An arginine stands out on this site, a long, positively charged side chain on a helix between the hydrophobic residues of a strand and those near the chain's end. It belongs to the target, a NifB/NifX family molybdenum-iron cluster-binding protein from Lutibacter, possibly a single domain of it. None of the binders below was made or assayed, so every structure and every effect on binding is a computed prediction.

Target sequence: MKTIITSTGNDTKSQFDLRFGRAPYFCLIDDNNLDEIEFHNNYFPYSNNKAGVSAAEKALNLKVGKIISGEFGHQAKEVLDNNNVQIVMINNENCTVAEIIDRLKNNENLSKLISN

Starting binder, an 85-residue minibinder: SLSLPDQLKSLIKFAEENEKYVKKDPKNYKEDIKILKSFVKRLEKEGISEEEQEKKVQKDPKIKEIISLILQPRYYKLEDEDDNQ

The two are predicted to dock like this:
Amino acid sequence: MKTIITSTGNDTKSQFDLRFGRAPYFCLIDDNNLDEIEFHNNYFPYSNNKAGVSAAEKALNLKVGKIISGEFGHQAKEVLDNNNVQIVMINNENCTVAEIIDRLKNNENLSKLISN
Amino acid sequence: SLSLPDQLKSLIKFAEENEKYVKKDPKNYKEDIKILKSFVKRLEKEGISEEEQEKKVQKDPKIKEIISLILQPRYYKLEDEDDNQ
């Protein structure tokens, strides 16, 4: 299963982007190997009033199970929910994608710890 | 590689940044964060091995519950809650 983190740029030093539908990049991560990182464009014309739905459909085509962002429109959320995609909301404009990835690694360690 | 106390501090920071998105029982969520903070301070003071620290987490049902709740992010749509839009 894969995870998307919305990003302002195409590397992990880029800032986390709170906007799901309008973030210019998706950082795609393999949940089974958090060092396998790809960046995908999320290009839309600025006049596209369905950016959230288009972004959700692009995410589904990438076969993700989880999306980490800060702001989701109603229609985008409904598309993702109907397809069993977990939404993780983070309200921190002051972190990089790399810092989010480090949190994911940390969370995986803690999850394993408490499962016993 | 972070120590267990530092991993828990990172989790606490994440929890504090997202506290305002918690709809279910926000007073208890805030209190749970305080409980976890106190637990971390005790781990740091005790000077025990990381293996012993891990066992203390695994044997403490309340701490495990708090960690589990924070790791399972709450679904929360801010746009639907904008008043007067």
């Amino acid at each position: 299963m894969k995870t998307i983190i919305t990003s302002t740029g195409n590397d992990t030093k880029s800032q986390f982007d709170l906007r799901f539908g309008r973030a210019p990049y998706f950082c795609l991560i393999d949940d089974n190997n958090l060092d396998e990182i790809e960046f995908h464009n999320n290009y839309f014309p600025y006049s596209n009033n369905k950016a959230g739905v288009s972004a959700a459909e692009k995410a589904l085509n990438l076969k993700v199970g989880k999306i980490i962002s800060g702001e989701f429109g109603h229609q985008a959320k409904e598309v993702l929910d109907n397809n069993n995609v977990q939404i993780v909301m983070i309200n921190n404009e002051n972190c990089t994608v790399a810092e989010i990835i480090d949190r994911l690694k940390n969370n995986e360690n803690l999850s394993k710890l408490i499962s016993n | 590689s972070l120590s267990l106390p530092d991993q828990l501090k990172s989790l606490i920071k994440f929890a504090e940044e997202n506290e305002k998105y918690v709809k279910k029982d926000p007073k208890n969520y805030k209190e749970d964060i305080k409980i976890l903070k106190s637990f971390v301070k005790r781990l740091e003071k005790e000077g025990i091995s990381e293996e012993e620290q891990e066992k203390k987490v695994q044997k403490d049902p309340k701490i495990k519950e708090i960690i589990s709740l924070i790791l399972q992010p709450r679904y929360y749509k801010l746009e639907d809650e904008d008043d007067n839009q």

At the start, the binder's first helix ran past that arginine, Arg103, and touched the target's Ile90, Asn92 and Leu110. Its third and fourth helices covered the target's Leu113 and Ile114. Each trial made replacements in the best design so far, called the template, and was compared with it.

## Trial 1: Four positions in the first helix

Making Leu4Phe, Gln7Leu, Leu11Gln and Phe14Trp in the binder sent predicted binding down. Gln11 hydrogen-bonded to the target's Arg103, and Trp14 leaned on it. However, position 7 lost its backbone hydrogen bond to the target's Asn106, and the binder's Leu8 left the target's Leu110. A polar glutamine may have suited that leucine poorly, though no replacement was isolated.

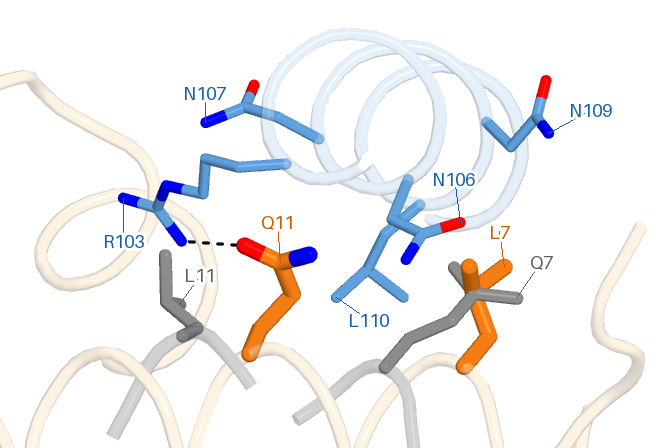
Gln7Leu and Leu11Gln near the target's Arg103, Asn106 and Leu110, with old side chains gray, new ones orange and target residues blue. Here and below, any dashes link polar atoms that lie close in one sampled model; a bond that most other predictions lack is treated as absent in the text.

## Trial 2: Positions 14, 17 and 75

Taken together, Phe14Tyr, Glu17Leu and Tyr75Asp appeared binding-neutral in the model. The ring at 14 moved from the target's Ile90 to Arg103, and Asp75 only grazed its Ile87. Leu17 gave up the glutamate's salt bridge to Arg103 and hydrogen bond to Asn92, suggesting that these were dispensable or compensated for.

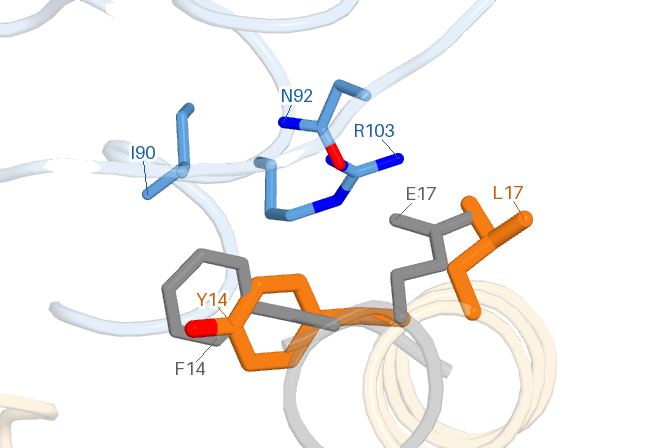
Glu17Leu and Phe14Tyr beside the target's Ile90, Asn92 and Arg103.

## Trial 3: The third and fourth helices

What Glu54Tyr, Gln58Arg and Ile67Glu did to predicted binding was reduce it sharply. The variant could not be placed reliably on the target. In the template, Glu54 and Gln58 lay against the target's Leu113, with Gln58 also bonding to its backbone, and Ile67 met its Ile114. Putting a charge against that isoleucine was one plausible cost.

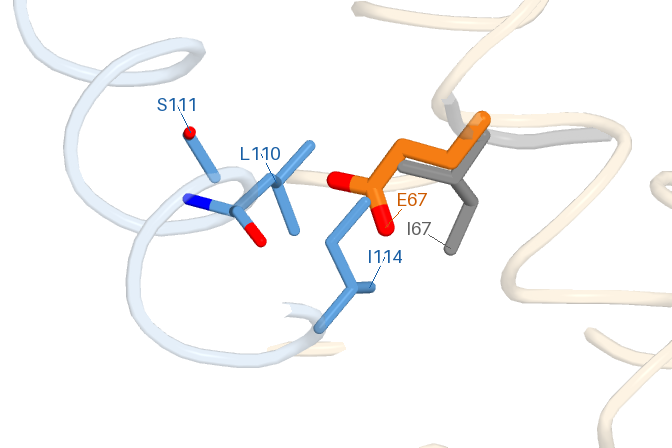
Ile67Glu, laid onto the earlier pose, near the target's Leu110, Ser111 and Ile114.

## Trial 4: Tyrosine 21

Here is what Tyr21Thr did to the binder: it left predicted affinity about unchanged. The tyrosine had rested on the target's Asn91, and the smaller threonine touched Met89 instead. One contact apparently stood in for the other, and the template kept its tyrosine.

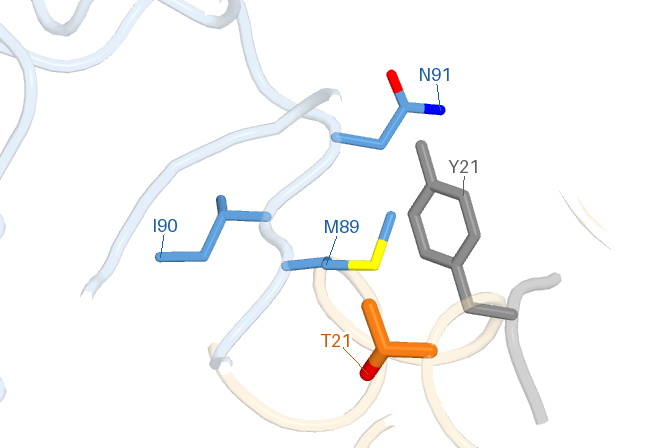
Tyr21Thr beside the target's Met89, Ile90 and Asn91.

## Trial 5: Positions 11, 54 and 71

Swapped into the template, Leu11Pro, Glu54Met and Leu71Ser severely impaired modelled binding. No dependable pose emerged. Both binder leucines had touched the target's Leu110, and Glu54 its Leu113. Proline disrupts helices and serine offers little hydrophobic surface, so either could have undone this patch.

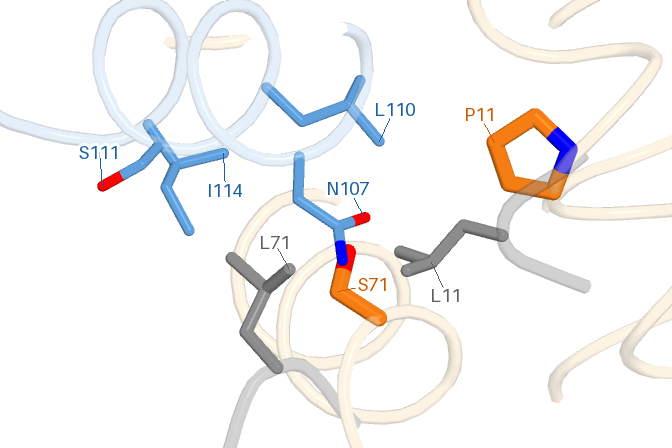
Leu71Ser and Leu11Pro with the target's Asn107, Leu110, Ser111 and Ile114.

## Trial 6: Positions 14, 21 and 67

With Phe14Glu, Tyr21Asn and Ile67Glu, predicted binding fell steeply. Again the model found no convincing placement. The old side chains had rested on the target's Ile90, Asn91 and Ile114, respectively. Ile67Glu was shared with trial 3, which made it a suspect without isolating it.

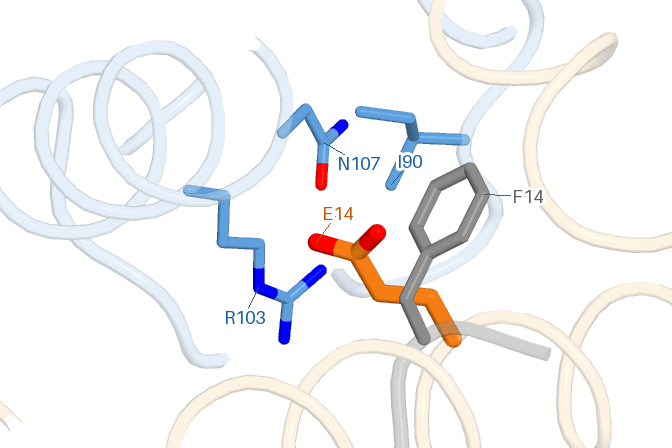
Phe14Glu, laid onto the earlier pose, near the target's Ile90, Arg103 and Asn107.

## Trial 7: Positions 10, 17 and 80

As a set, Ser10Asp, Glu17Ser and Asp80Asn appeared neutral for predicted binding. Ser17 lost the salt bridge to the target's Arg103, while Asp10 formed one, so the arginine may simply have changed partners. Position 80 made no lasting contact in either form.

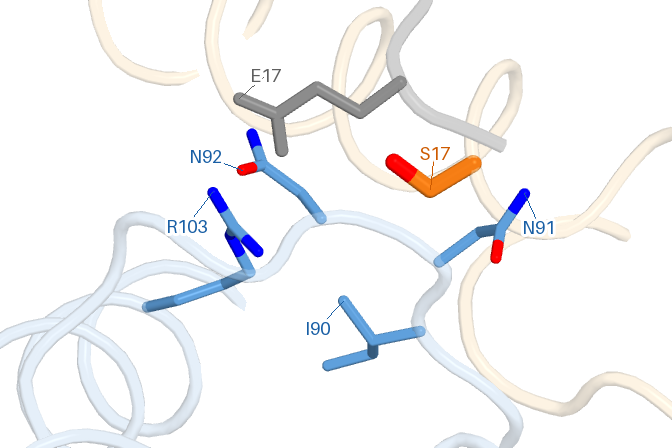
Glu17Ser near the target's Ile90, Asn91, Asn92 and Arg103.

## Trial 8: Phenylalanine 14

The effect of Phe14Gln on predicted binding was to improve it. The phenylalanine had touched the target's Ile90, whereas the glutamine lay along Arg103 and hydrogen-bonded to Asn107. An amide on a flexible side chain probably suited these polar neighbors better than a ring that offers no conventional hydrogen bond. This variant became the template.

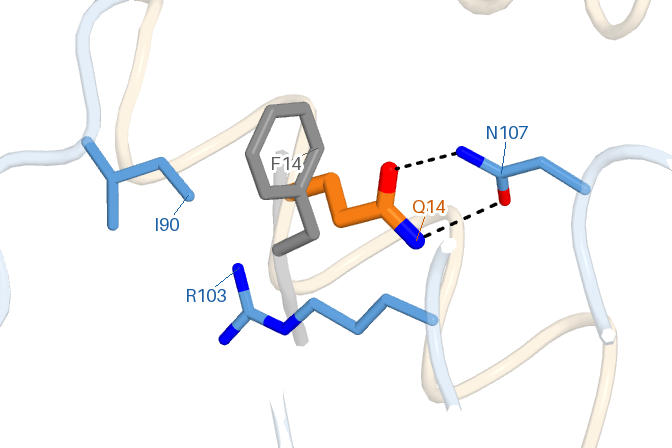
Phe14Gln among the target's Ile90, Arg103 and Asn107.

## Trial 9: Positions 14, 17, 21 and 75

Gln14Phe, Glu17Ser, Tyr21Asp and Tyr75Lys together lowered predicted affinity. Phe14 returned to the target's Ile90 and gave up the bond to Asn107. Ser17 still bonded to the target's Asn92 but had no salt bridge, while Asp21 and Lys75 made only glancing contact. Undoing the previous replacement likely explained at least part of the loss.

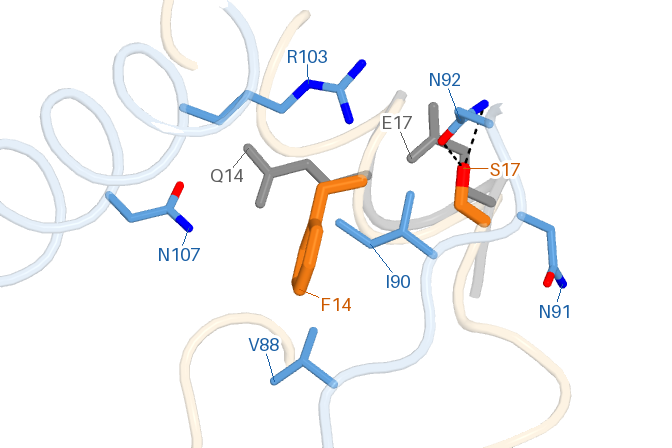
Glu17Ser and Gln14Phe near the target's Ile90, Asn92, Arg103 and Asn107.

## Trial 10: Glutamate 17

Introduced alone into the template, Glu17Trp impaired modelled binding. The indole settled against the target's Ile90 and Arg103, and the binder's Tyr21 and Lys23 gained backbone hydrogen bonds to the target's Asn91 and Met89. The glutamate's links to Asn92 and Arg103 disappeared. Their loss may have outweighed the gains here, although trial 2 had tolerated it in another setting.

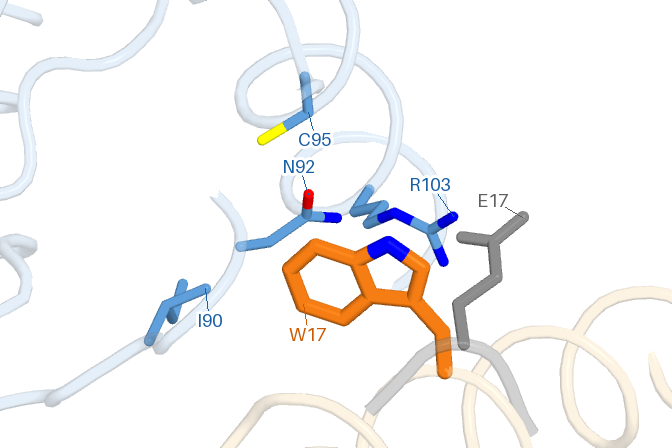
Glu17Trp, with the old binder laid onto the new pose, near the target's Ile90, Asn92 and Arg103.

## Trial 11: Positions 7, 13, 17 and 71

When Gln7Asn, Lys13Glu, Glu17Trp and Leu71Ile were made, predicted binding went up. The binder shifted on the target. Lys13 had placed a like charge near the target's Arg103, and Glu13 now formed a salt bridge with it. Trp17 again lay on Ile90 and Arg103, and the binder's Gln14 switched its hydrogen bond from Asn107 to the arginine. Asn7 bonded to the target's Asn109, and Ile71 kept the leucine's contacts while adding a backbone bond to Asn107.

Tryptophan, unfavorable alone, may have become useful once Glu13 supplied the missing charge, though the credit could not be divided. All four replacements were carried forward.

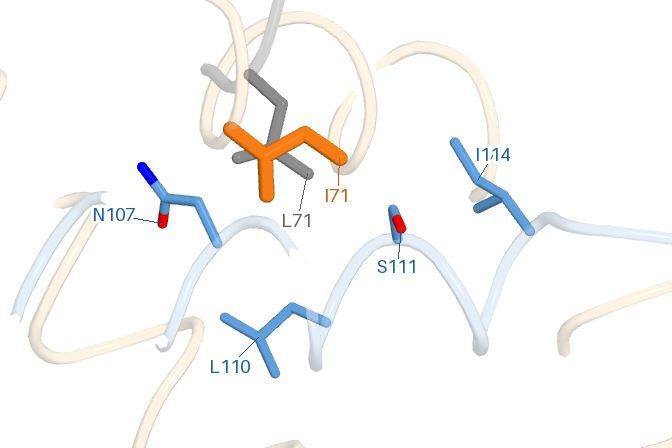
Leu71Ile against the target's Asn107, Leu110, Ser111 and Ile114.

## Trial 12: Serine 68

On its own, Ser68Leu appeared binding-neutral in the prediction. The serine had hardly reached the target's Ile114, and the leucine made full contact. The binder's Lys64 and Ile67 had covered that residue from the start, so more surface may have added little. The template kept serine.

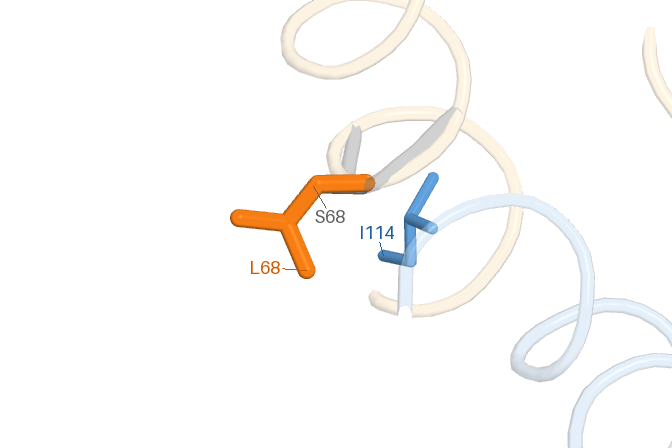
Ser68Leu beside the target's Ile114.

## Trial 13: Positions 7, 72 and 80

Relative to the template, Asn7Gln, Gln72Asn and Asp80Asn improved predicted binding. Position 7, glutamine once more, stayed on the target's Leu110 but released Asn109 and Leu113. Asn72 hydrogen-bonded to the target's Lys66, where glutamine had made no stable contact, and Asn80 brushed its His74. The binder's Leu8 and Glu54 regained the target's Leu110 and Leu113. The new bond and restored packing may both have helped, and this variant became the template.

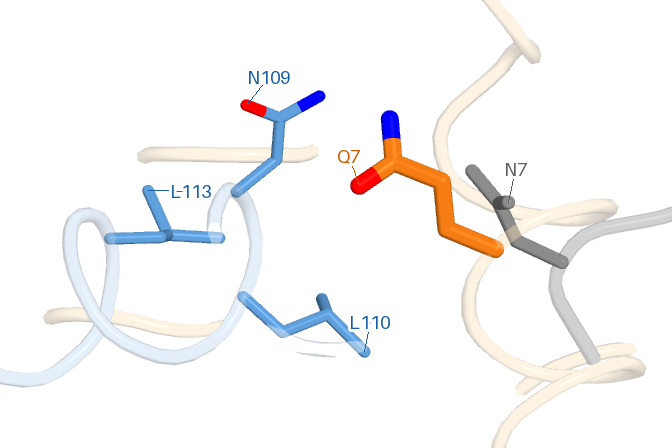
Asn7Gln near the target's Asn109, Leu110 and Leu113.

## Trial 14: Four loop positions

Val22Ile, Gly47Asn, Pro73Ser and Lys77Ile together lowered predicted affinity greatly. Position 73 lost its backbone bond to the target's Gln86, and position 77 left its Asp81. Ile22 and Asn47 made no lasting contact. The pose moved and the binder's Gln14 came off the target's Arg103, so the disturbance apparently spread beyond the loops.

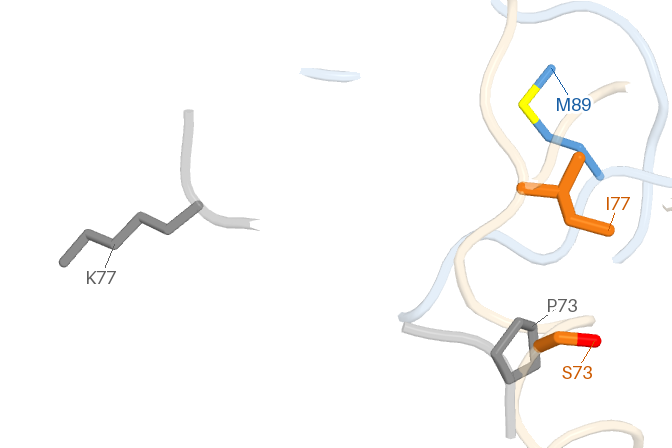
Lys77Ile and Pro73Ser, with the old binder laid onto the new pose, and the target's Met89.

## Trial 15: Positions 17, 71 and 72

Placed in the template, Trp17Ser, Ile71Leu and Asn72Asp badly impaired modelled binding. Ser17 no longer reached the target's Ile90 or Arg103, and Asp72 lost Lys66 despite its complementary charge. Leu71 kept the same neighbors. The pose shifted, and the binder's Glu13 and Gln14 lost their bonds to the arginine, suggesting that the indole had helped hold this arrangement.

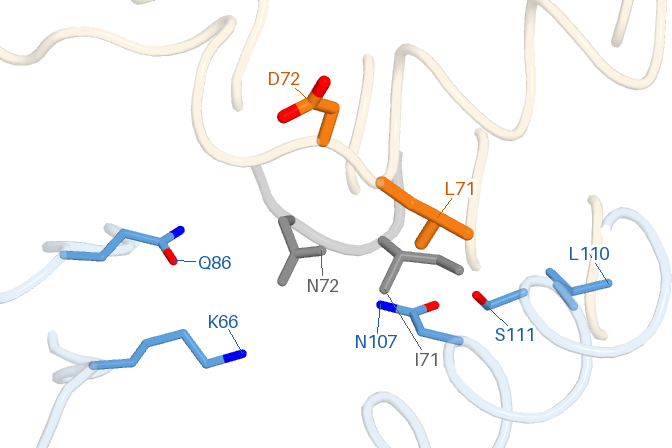
Ile71Leu and Asn72Asp near the target's Lys66, Gln86, Asn107 and Leu110.

## Trial 16: Positions 13, 14, 57 and 75

With Glu13Ile, Gln14Ile, Val57Phe and Tyr75Asn, predicted binding went down. The isoleucines could supply neither the salt bridge nor the hydrogen bond to the target's Arg103, a likely cost. Phe57 stayed on the target's Leu113, but the binder's Leu4 and Glu54 left it. Asn75 gained a backbone bond to the target's Ile87 and lost touch with its Lys77.

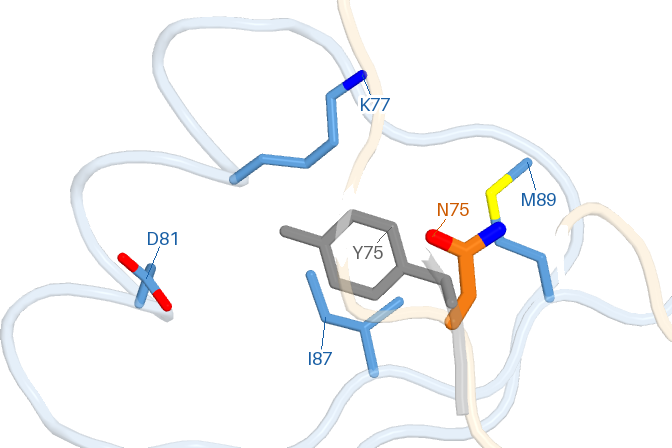
Tyr75Asn near the target's Lys77, Asp81, Ile87 and Met89.

## Trial 17: Positions 14, 23, 75 and 84

In combination, Gln14Asn, Lys23Arg, Tyr75Phe and Asn84Asp appeared to disfavor binding strongly in the model. Asn14 bonded to the target's Arg103 and Asn107, Arg23 kept the lysine's contacts, and position 84 stayed clear of the target. Phe75 traded the target's Lys77 and Met89 for Val88, and the binder's Glu13 lost its salt bridge. These contacts did not fully explain so large a drop.

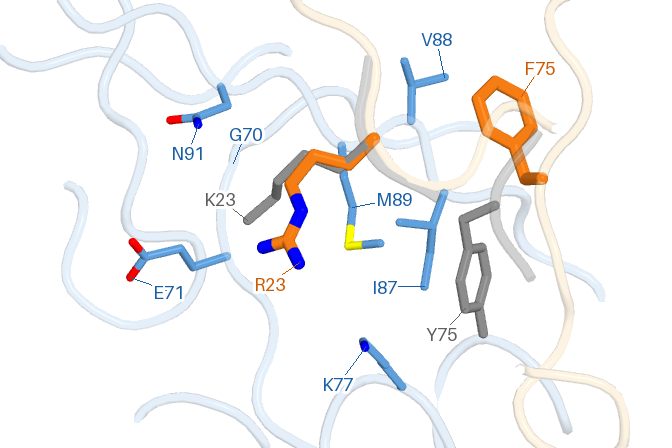
Tyr75Phe and Lys23Arg near the target's Lys77, Ile87, Val88, Met89 and Asn91.

## Trial 18: Proline 73

What Pro73Ser alone did to predicted binding was reduce it greatly. The backbone bond to the target's Gln86 survived, yet the pose shifted. As in trial 14, the binder's Gln14 and Tyr21 lost their hydrogen bonds to the target's Arg103 and Asn91. Proline restricts backbone rotation, so it probably held the loop in a shape that positioned the rest of the binder.

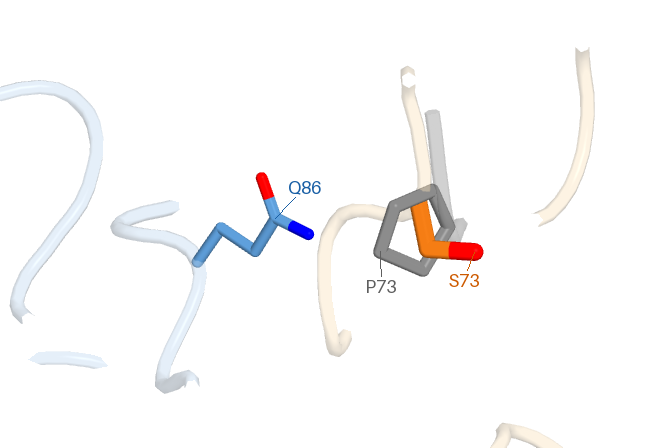
Pro73Ser, with the old binder laid onto the new pose, beside the target's Gln86.

## The resulting design

The best design came from trial 13 and carried Lys13Glu, Phe14Gln, Glu17Trp, Leu71Ile, Gln72Asn and Asp80Asn. It was predicted to bind far better than the start, with a confidently modelled interface.

Final sequence: SLSLPDQLKSLIEQAEWNEKYVKKDPKNYKEDIKILKSFVKRLEKEGISEEEQEKKVQKDPKIKEIISLIINPRYYKLENEDDNQ

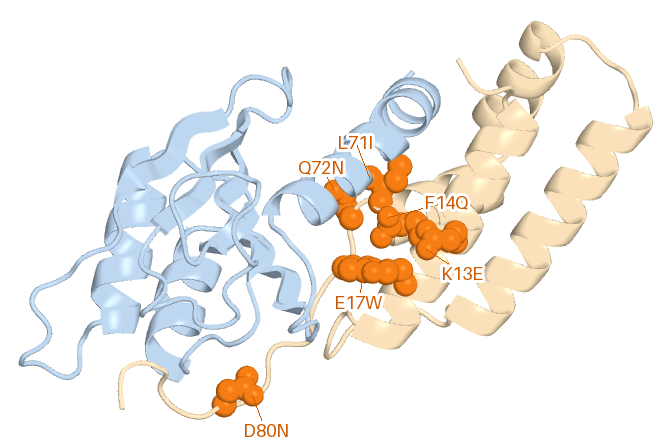
The final complex, with the target pale blue, the binder pale orange and side chains that differ from the start as orange spheres.

Around the target's Arg103, the predictions favored a cooperating group on the binder: glutamate at 13, glutamine at 14 and tryptophan at 17, which also reached Ile90. Only the glutamine was shown to help alone, and the tryptophan was unfavorable without its accompanying replacements.

Over the target's Leu110, Leu113 and Ile114, they favored keeping aliphatic side chains at binder positions 4, 8, 11, 57, 67 and 71, with Gln58 bonding to the backbone. Along the target's strands, the preferred design used the backbones of Tyr21 and Lys23 against Asn91 and Met89, Asn72 against Lys66, Tyr75 over Ile87 and Met89, and a rigid proline at 73.

The clearest thing to avoid was serine in place of that proline. Combined replacements also argued against a charge at 67, proline at 11, serine at 71, and stripping Arg103 of its polar partners.